**Computed Mutation Trials on a Minibinder Against IalB**

The target was invasion protein IalB from Hyphomicrobiales, in the sequence given here: MIRTALVAACLVLSAQGAVEAANPRSLGQFNDWNAAIYEDGDTQRCFILGEPAAKEPSGLRHGEVFFFVQTGKSGDDTESSFQAGYAFAKDSTVSVTIGDESFRMLTQGSNAWLERLEREPALLAAMRGGRDMVLEARSARGNVTTYRFSLTGVTAASRMLARCDADAVRS
The starting design was a 67-residue minibinder: ESREERIKRRIMKMLEALLEALEEDGVLDERVVRQADRLLQMFPDDPGADELREMFERLIEEFEERQ

Predicted complex (target, then binder):
Amino acid sequence: MIRTALVAACLVLSAQGAVEAANPRSLGQFNDWNAAIYEDGDTQRCFILGEPAAKEPSGLRHGEVFFFVQTGKSGDDTESSFQAGYAFAKDSTVSVTIGDESFRMLTQGSNAWLERLEREPALLAAMRGGRDMVLEARSARGNVTTYRFSLTGVTAASRMLARCDADAVRS
Amino acid sequence: ESREERIKRRIMKMLEALLEALEEDGVLDERVVRQADRLLQMFPDDPGADELREMFERLIEEFEERQ
């Protein structure tokens, strides 16, 4: 009776306790800007995530405040978003100022996106060329809030975005 | 805390805020939904995101039933 010996050999091949979960992988931190990559099915996507250097008024509870730029397969396909730790005033907008350039973001809850999606390339270019990005928002409680993001490191961080699908070719 | 763990923690905070906005506003905002879906795709097999994924799916179903 030799039928029982085959079952034990198959169990040795089942070292499958490790789950290969996709997590964002860091591409580096460039001053206040973190670049990362993740896999979305068979594609890779990249993003940069920035934190403000200043939040005003200083006595207000701002919560978590982020600026987020994500791209798909190319550096020209970007989407920017802004998030605060509070709800924005209903139907309010967020103004974005970089030097002489200005942009407007529409709000929903605690989030904001560019009013005009065709302005996304212009926003990223302004971020690469500027020194500071200043956002002004209105909270649902009626406060005017201001955030200054240092743009130091954005050019280096955003170059990682341009490598997202090129990484599949270059590696 | 590694840089990757810090990034993950911040993304999870963003995701939590997006889902709260969907729940509180009672409106299916396309930008909120798209962003939440994108952030969930970063963690397709991560048990730490399972509760948030389930909440997202429940909220979408509830909004669709109201439409």
Every structure and every binding outcome described here was computed, not measured.

1. The first trial joined two mutations, Ala17Ile/Asp29Asn. In the starting design, Ala17, on the first helix, made only slight contact with the target's Gln83 and Ser110, while Asp29, in the loop between the helices, lay against the target's Gln108. The pair was inferior by the score, and the starting design remained the current lead. Ile17 sat more fully against Gln83 and Ser110, and Asn29 reached Trp113 as well as Gln108. A greasy side chain beside two polar residues may have been a poor match, but the trial could not separate the two mutations.

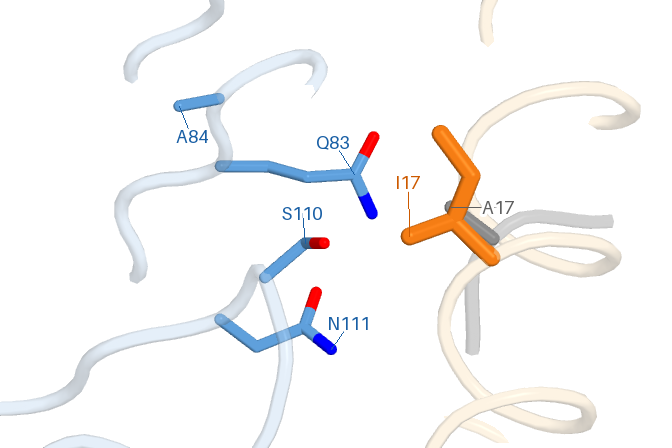
Close-up of Ala17Ile, with the old side chain in gray, the new one in orange and the target's Gln83, Ala84, Ser110 and Asn111 in blue. These views use one predicted model apiece and draw its polar contacts as dashes; the text goes by what most predictions agree on, which may be fewer bonds.

2. Lys8Gln changed a residue on the first helix that had no steady contact with the target. The calculation disfavored it, and the lead was unchanged. Gln8 formed a hydrogen bond with the target's Asn23 and lay against it, and the binder's Ile7 gained contact with Ala36. These added contacts do not explain the poorer result.

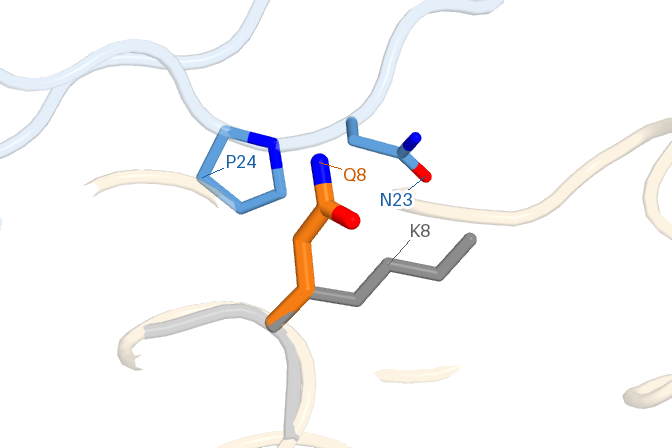
Close-up of Lys8Gln beside the target's Asn23 and Pro24.

3. Ile11Phe enlarged a hydrophobic residue on the inner face of the first helix, where Ile11 rested on the target's Phe47. By the score the mutant was far inferior, so Ile11 was kept. Phe11 touched more of the target, namely Phe47, Leu49 and Phe68. Elsewhere, however, the binder's Met14 lost its backbone hydrogen bond to Gln83, and Leu39 lost its contact with Phe68. The larger ring probably disturbed neighbors that had been well placed.

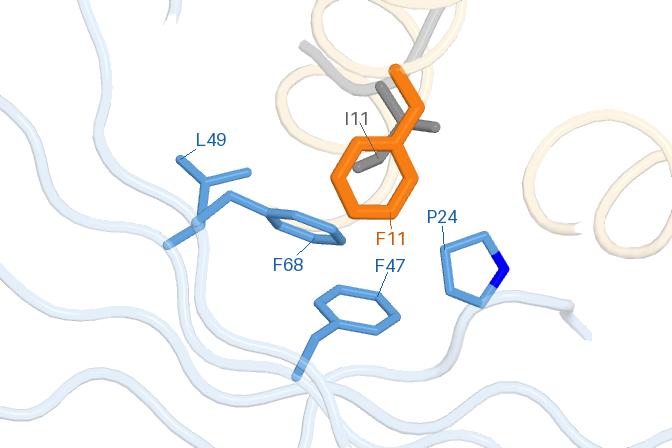
Close-up of Ile11Phe with the target's Pro24, Phe47, Leu49 and Phe68.

4. Val32Ile lengthened a side chain on the second helix that lay against the target's Gln108 and Trp113. The calculation disfavored this small extension, and Val32 stayed. Ile32 touched the same two residues, and the binder's Asp25 moved into closer contact with Gln108. The contacts offer no clear reason for the loss.

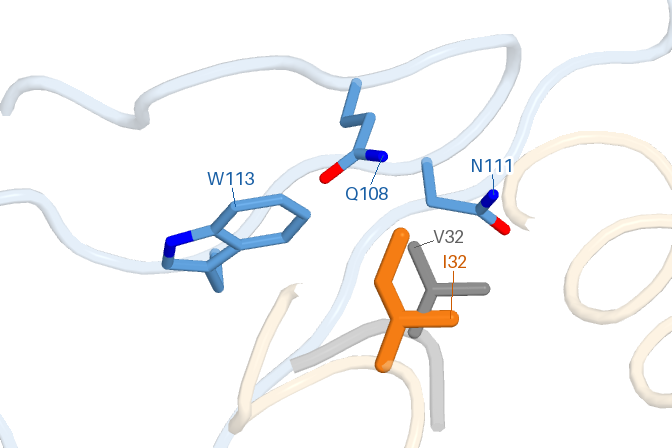
Close-up of Val32Ile with the target's Gln108, Asn111 and Trp113.

5. Arg3Gln/Val32Ile returned to position 32 and added a mutation near the start of the first helix. Arg3 had lain against the target's Ser26 and Gln29; Val32 had its contacts with Gln108 and Trp113. The pair was level with the current lead by the score and was not carried forward. Gln3 formed hydrogen bonds with Ser26 and Asn34, while Ile32 kept the contacts of Val32. Since Val32Ile alone had been inferior, the polar Gln3 may have offset its cost among these polar target residues, although Arg3Gln was not tried alone.

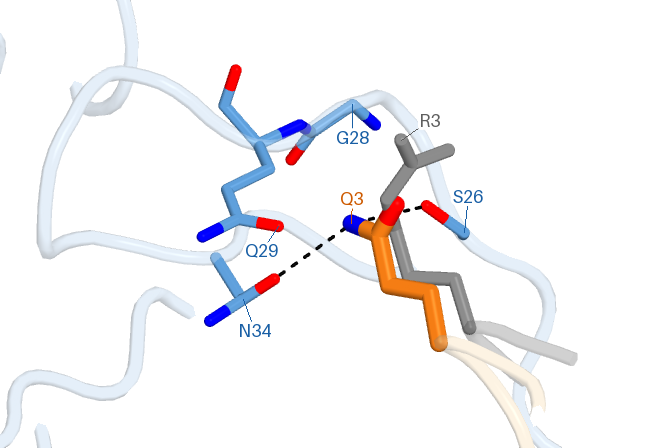
Close-up of Arg3Gln with the target's Ser26, Gly28, Gln29 and Asn34.

6. Leu18Ala/Asp25Asn altered two residues on the first helix. Leu18 lay against the target's Asn111 and Trp113, and Asp25 held a hydrogen bond with Gln108. The double mutant was far inferior by the score, and the lead did not change. Neither new residue could be placed with confidence at the interface. Cutting Leu18 down to alanine removed much of the hydrophobic surface available to Trp113, a likely cost, but Asp25Asn may have contributed too.

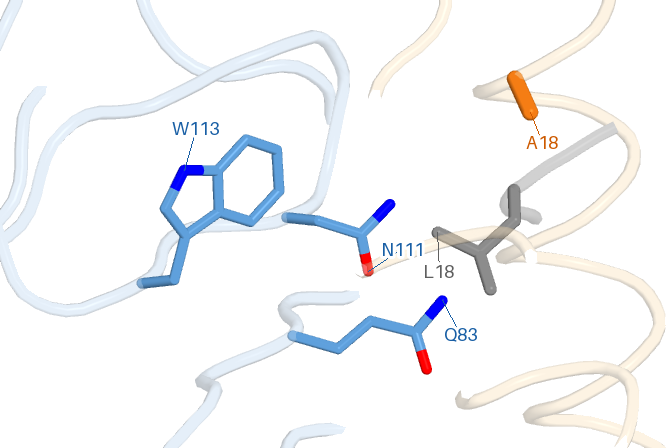
Close-up of Leu18Ala with the target's Gln83, Asn111 and Trp113.

7. Glu4Asp/Arg38Met paired a mutation on the first helix with one on the second. Glu4 touched the target's Arg25 and Ser26 and made a hydrogen bond to the backbone of Ser26. Arg38 formed a salt bridge with Glu79, despite lying close to the like-charged Arg45. Together the changes were disfavored by the calculation, and both original residues stayed. Asp4 kept the hydrogen bond and the contact with Arg25, whereas Met38 touched only Arg45. The lost salt bridge is a plausible cause, though the trial did not isolate it.

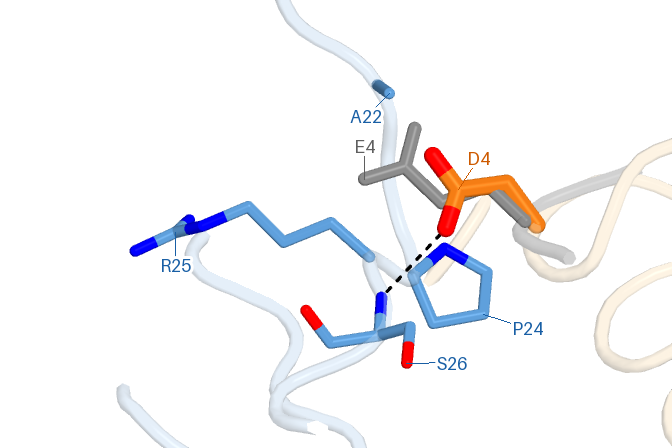
Close-up of Glu4Asp with the target's Ala22, Pro24, Arg25 and Ser26.

8. Phe43Tyr added a hydroxyl group to an aromatic residue just after the second helix, where Phe43 lay against the target's Pro24. This mutation was superior by the score, and the design carrying Tyr43 became the current lead. Tyr43 kept its contact with Pro24 and also touched Asn23, while the neighboring Met42 gained a backbone-to-backbone hydrogen bond with Asn23. Tyrosine probably suited this spot because it kept the ring for proline and brought some polarity near asparagine.

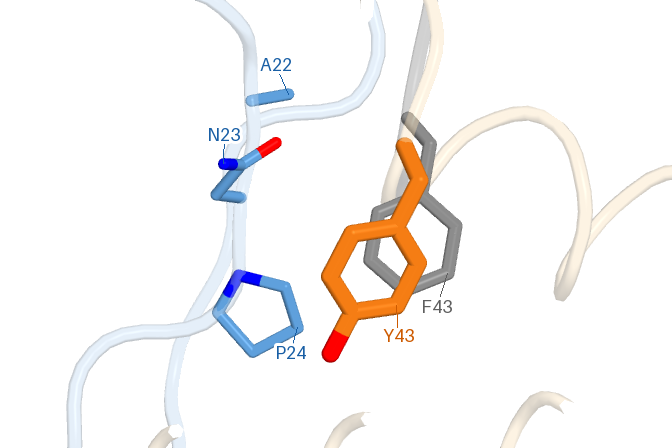
Close-up of Phe43Tyr with the target's Ala22, Asn23 and Pro24.

9. Met42Ala shortened a residue at the end of the second helix. In the current lead, Met42 touched the target's Pro24, Tyr38 and Phe47, besides its backbone bond with Asn23. The shorter residue was inferior by the score, and Met42 was retained. Ala42 touched only Tyr38, and the backbone bond with Asn23 was gone. The loss of hydrophobic reach toward Pro24 and Phe47 likely counted against it.

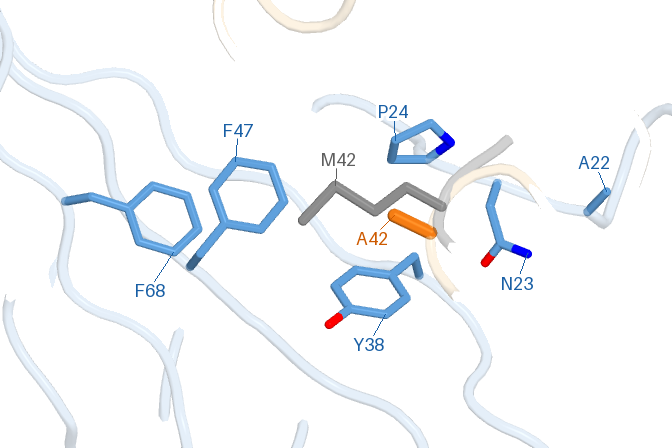
Close-up of Met42Ala with the target's Ala22, Asn23, Pro24, Tyr38, Phe47 and Phe68.

10. Arg38Phe placed an aromatic ring on the second helix where Arg38 had paired with the target's Glu79 and lain near Arg45. It was disfavored by the calculation, and Arg38 stayed in the lead. Phe38 touched Arg45, Phe47, Phe68 and Gln70, a wider set of neighbors, but it could not form the salt bridge with Glu79. That lost charge pairing is the likeliest reason, although Met42 also lost its contact with Pro24 and its bond with Asn23.

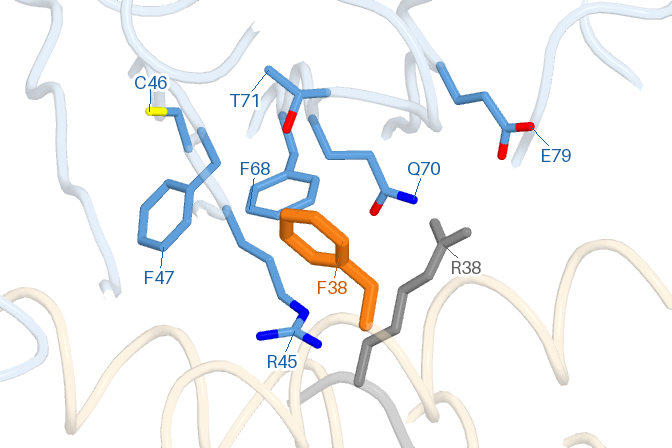
Close-up of Arg38Phe with the target's Arg45, Cys46, Phe47, Phe68, Gln70, Thr71 and Glu79.

11. Lys8Gln was tried again, now on the lead containing Tyr43. Lys8 still had no steady contact with the target. By the score the mutant was far inferior, and Lys8 remained. This time Gln8 had no confident placement, so even the earlier hydrogen bond with Asn23 was absent. The mutation removed a positive charge, but the contacts do not show why that should matter so much.

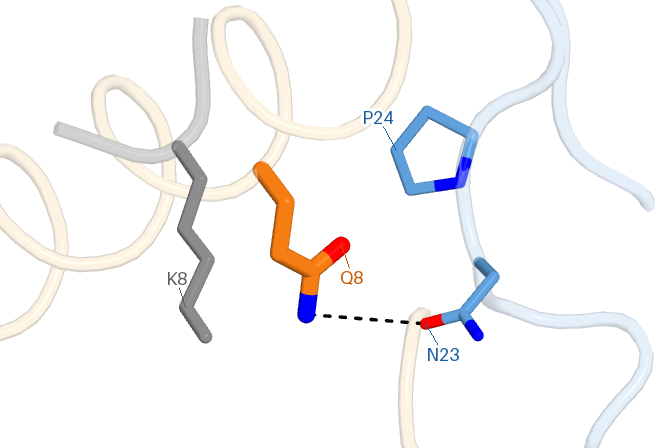
Close-up of Lys8Gln in the Tyr43 design, with the target's Asn23 and Pro24.

12. Arg10Lys exchanged one positive residue for another on the first helix. Arg10 lay against the target's Leu49, Glu51 and Phe66 and formed a salt bridge with Glu51. The calculation favored the mutation, and Lys10 joined Tyr43 in the new current lead. Lys10 kept all of these contacts and added a salt bridge with Glu64, which the binder's Arg9 also reached. The extra charge pairing may have helped, but some contacts were lost elsewhere, including the Met14 backbone bond to Gln83, so the reason remains uncertain.

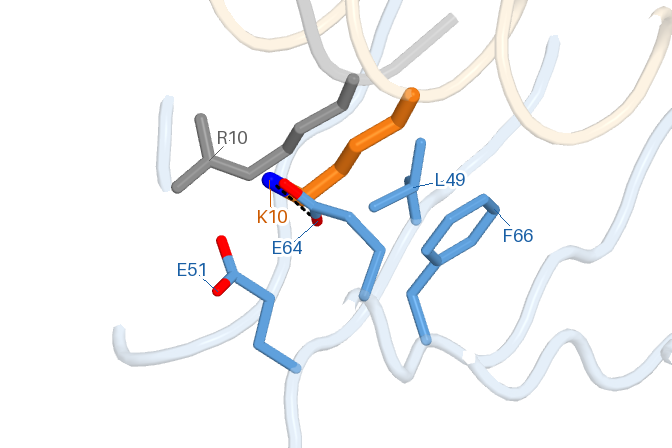
Close-up of Arg10Lys with the target's Leu49, Glu51, Glu64 and Phe66.

13. Arg38Phe was repeated on the lead with Lys10 and Tyr43. Arg38 again paired with the target's Glu79 and sat near Arg45. The result was inferior by the score, and the lead stood. Phe38 touched Arg45, Phe68 and Gln70, without the salt bridge. As before, an uncharged ring probably could not replace the pairing with Glu79.

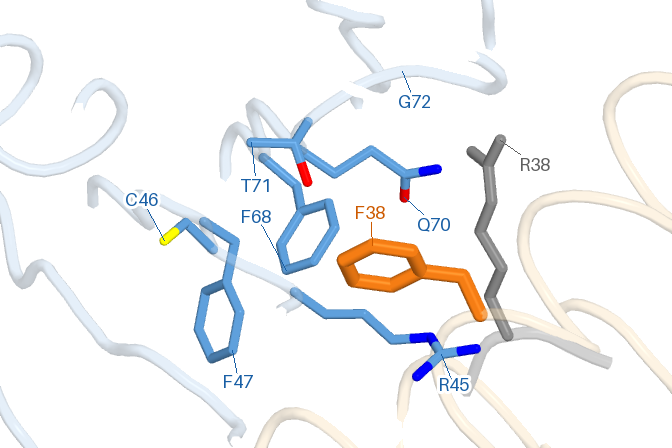
Close-up of Arg38Phe in the Lys10 design, with the target's Arg45, Cys46, Phe47, Phe68, Gln70, Thr71 and Gly72.

14. Met42Ala was also repeated on this lead, in which Met42 touched the target's Pro24, Tyr38 and Phe47. Once more the calculation disfavored alanine, and Met42 was kept. Ala42 touched Tyr38, and its backbone made a hydrogen bond to Asn23. Because the mutant was inferior even with that bond present, the missing hydrophobic bulk is the more likely cause.

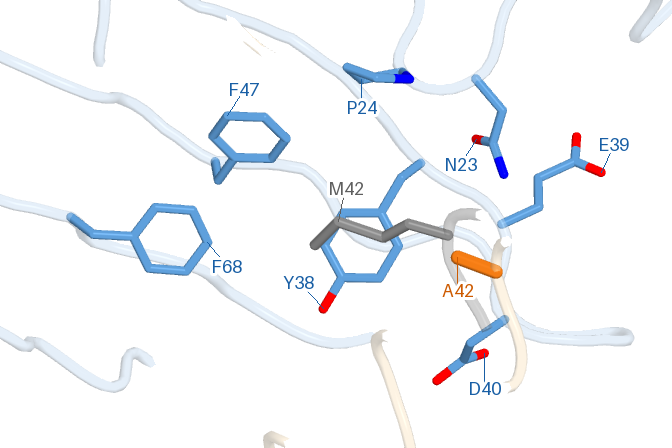
Close-up of Met42Ala in the Lys10 design, with the target's Asn23, Pro24, Tyr38, Glu39, Asp40, Phe47 and Phe68.

15. Ile11Phe was tested again in the same lead, where Ile11 now lay against the target's Phe68. It was far inferior by the score, and Ile11 remained. Phe11 touched Phe47, Leu49 and Phe66, while Lys10 lost its contact with Leu49, Glu4 its contact with Ser26 and Gln35 its contact with Trp113. Here too, the larger ring seems to have gained contacts of its own at the expense of its neighbors.

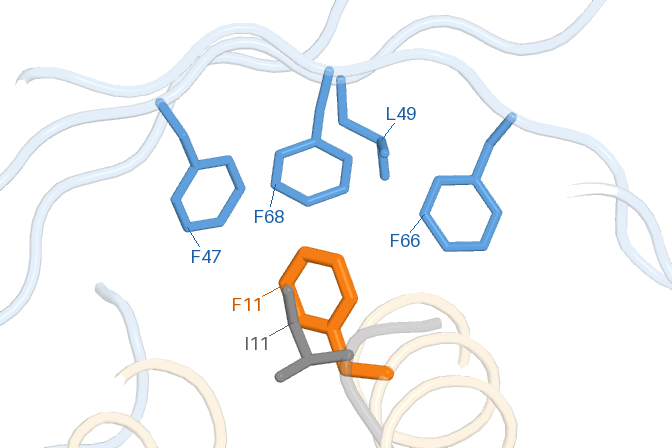
Close-up of Ile11Phe in the Lys10 design, with the target's Phe47, Leu49, Phe66 and Phe68.

16. Glu24Gln neutralized a charged residue near the end of the first helix that had no steady contact with the target. The score placed it level with the current lead, and it was not carried forward. Gln24 likewise made no steady contact, which fits the absence of any clear effect.

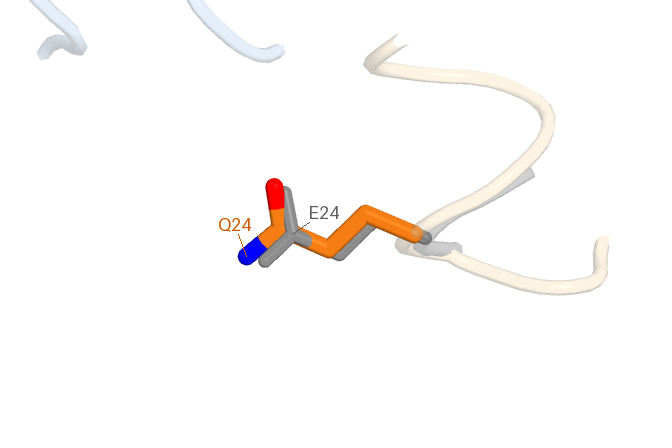
Close-up of Glu24Gln, with no target residue close enough to be drawn.

17. Lys13Val/Ala17Arg changed two residues on the first helix. Lys13 made only slight contact with the target's Glu64, and Ala17 only slight contact with Gln83 and Ser110. The pair was superior by the score, and both mutations entered the lead. Val13 lay against Phe66. Arg17 formed hydrogen bonds with Gln83 and with the backbone of Glu64. A hydrophobic residue beside phenylalanine and a polar, charged one beside hydrogen-bonding groups seem sensible matches, but their separate shares are unknown. The gain came even though Lys10 lost its salt bridge with Glu64.

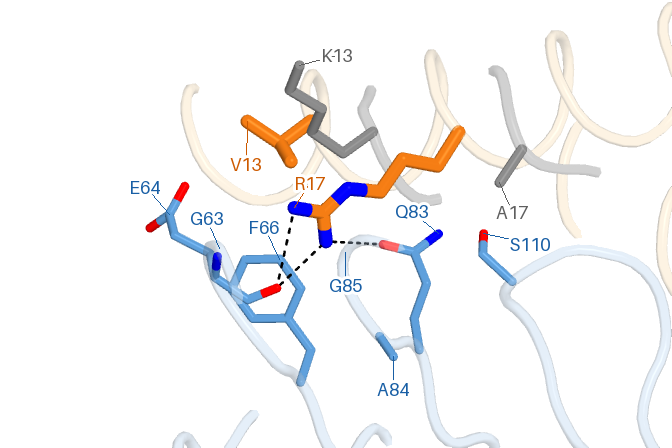
Close-up of Lys13Val/Ala17Arg with the target's Gly63, Glu64, Phe66, Gln83, Ala84, Gly85 and Ser110.

The overall best was the design from trial 17, which carried Arg10Lys, Lys13Val, Ala17Arg and Phe43Tyr and was far superior to the starting design by the score: ESREERIKRKIMVMLERLLEALEEDGVLDERVVRQADRLLQMYPDDPGADELREMFERLIEEFEERQ

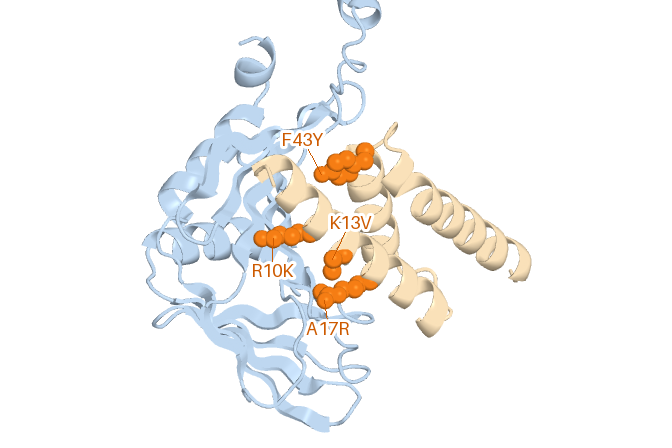
The whole final complex, with the target in pale blue, the binder in pale orange and the side chains that differ from the start as orange spheres.

Taken together, the predictions favored a binder that set hydrophobic side chains against the target's exposed aromatic residues and ringed them with well-placed polar and charged ones. At position 11, isoleucine was preferred to phenylalanine in both designs tested, so more contact was not in itself better. Position 42 called for a long hydrophobic residue such as methionine near Pro24, Tyr38 and Phe47; alanine was too short. Leucine at position 18 probably matters beside Trp113, but it was changed only together with Asp25. Valine at position 32 was preferred to isoleucine when that change was made alone.

Among the charged positions, arginine at 38 was best kept opposite Glu79, since phenylalanine failed there twice and methionine fared poorly in a paired trial. Lysine at position 10 was preferred to arginine near Glu51. Lysine at position 8 was also best kept, for reasons the contacts do not reveal. Tyrosine at position 43 suited Asn23 and Pro24. Valine at 13 and arginine at 17 were favored as a pair, near Phe66 and Gln83 respectively, whereas isoleucine at 17 did poorly alongside Asp29Asn. The predictions therefore advise against oversized rings at position 11, shortened hydrophobic residues at position 42 and the loss of the positive charge at position 38.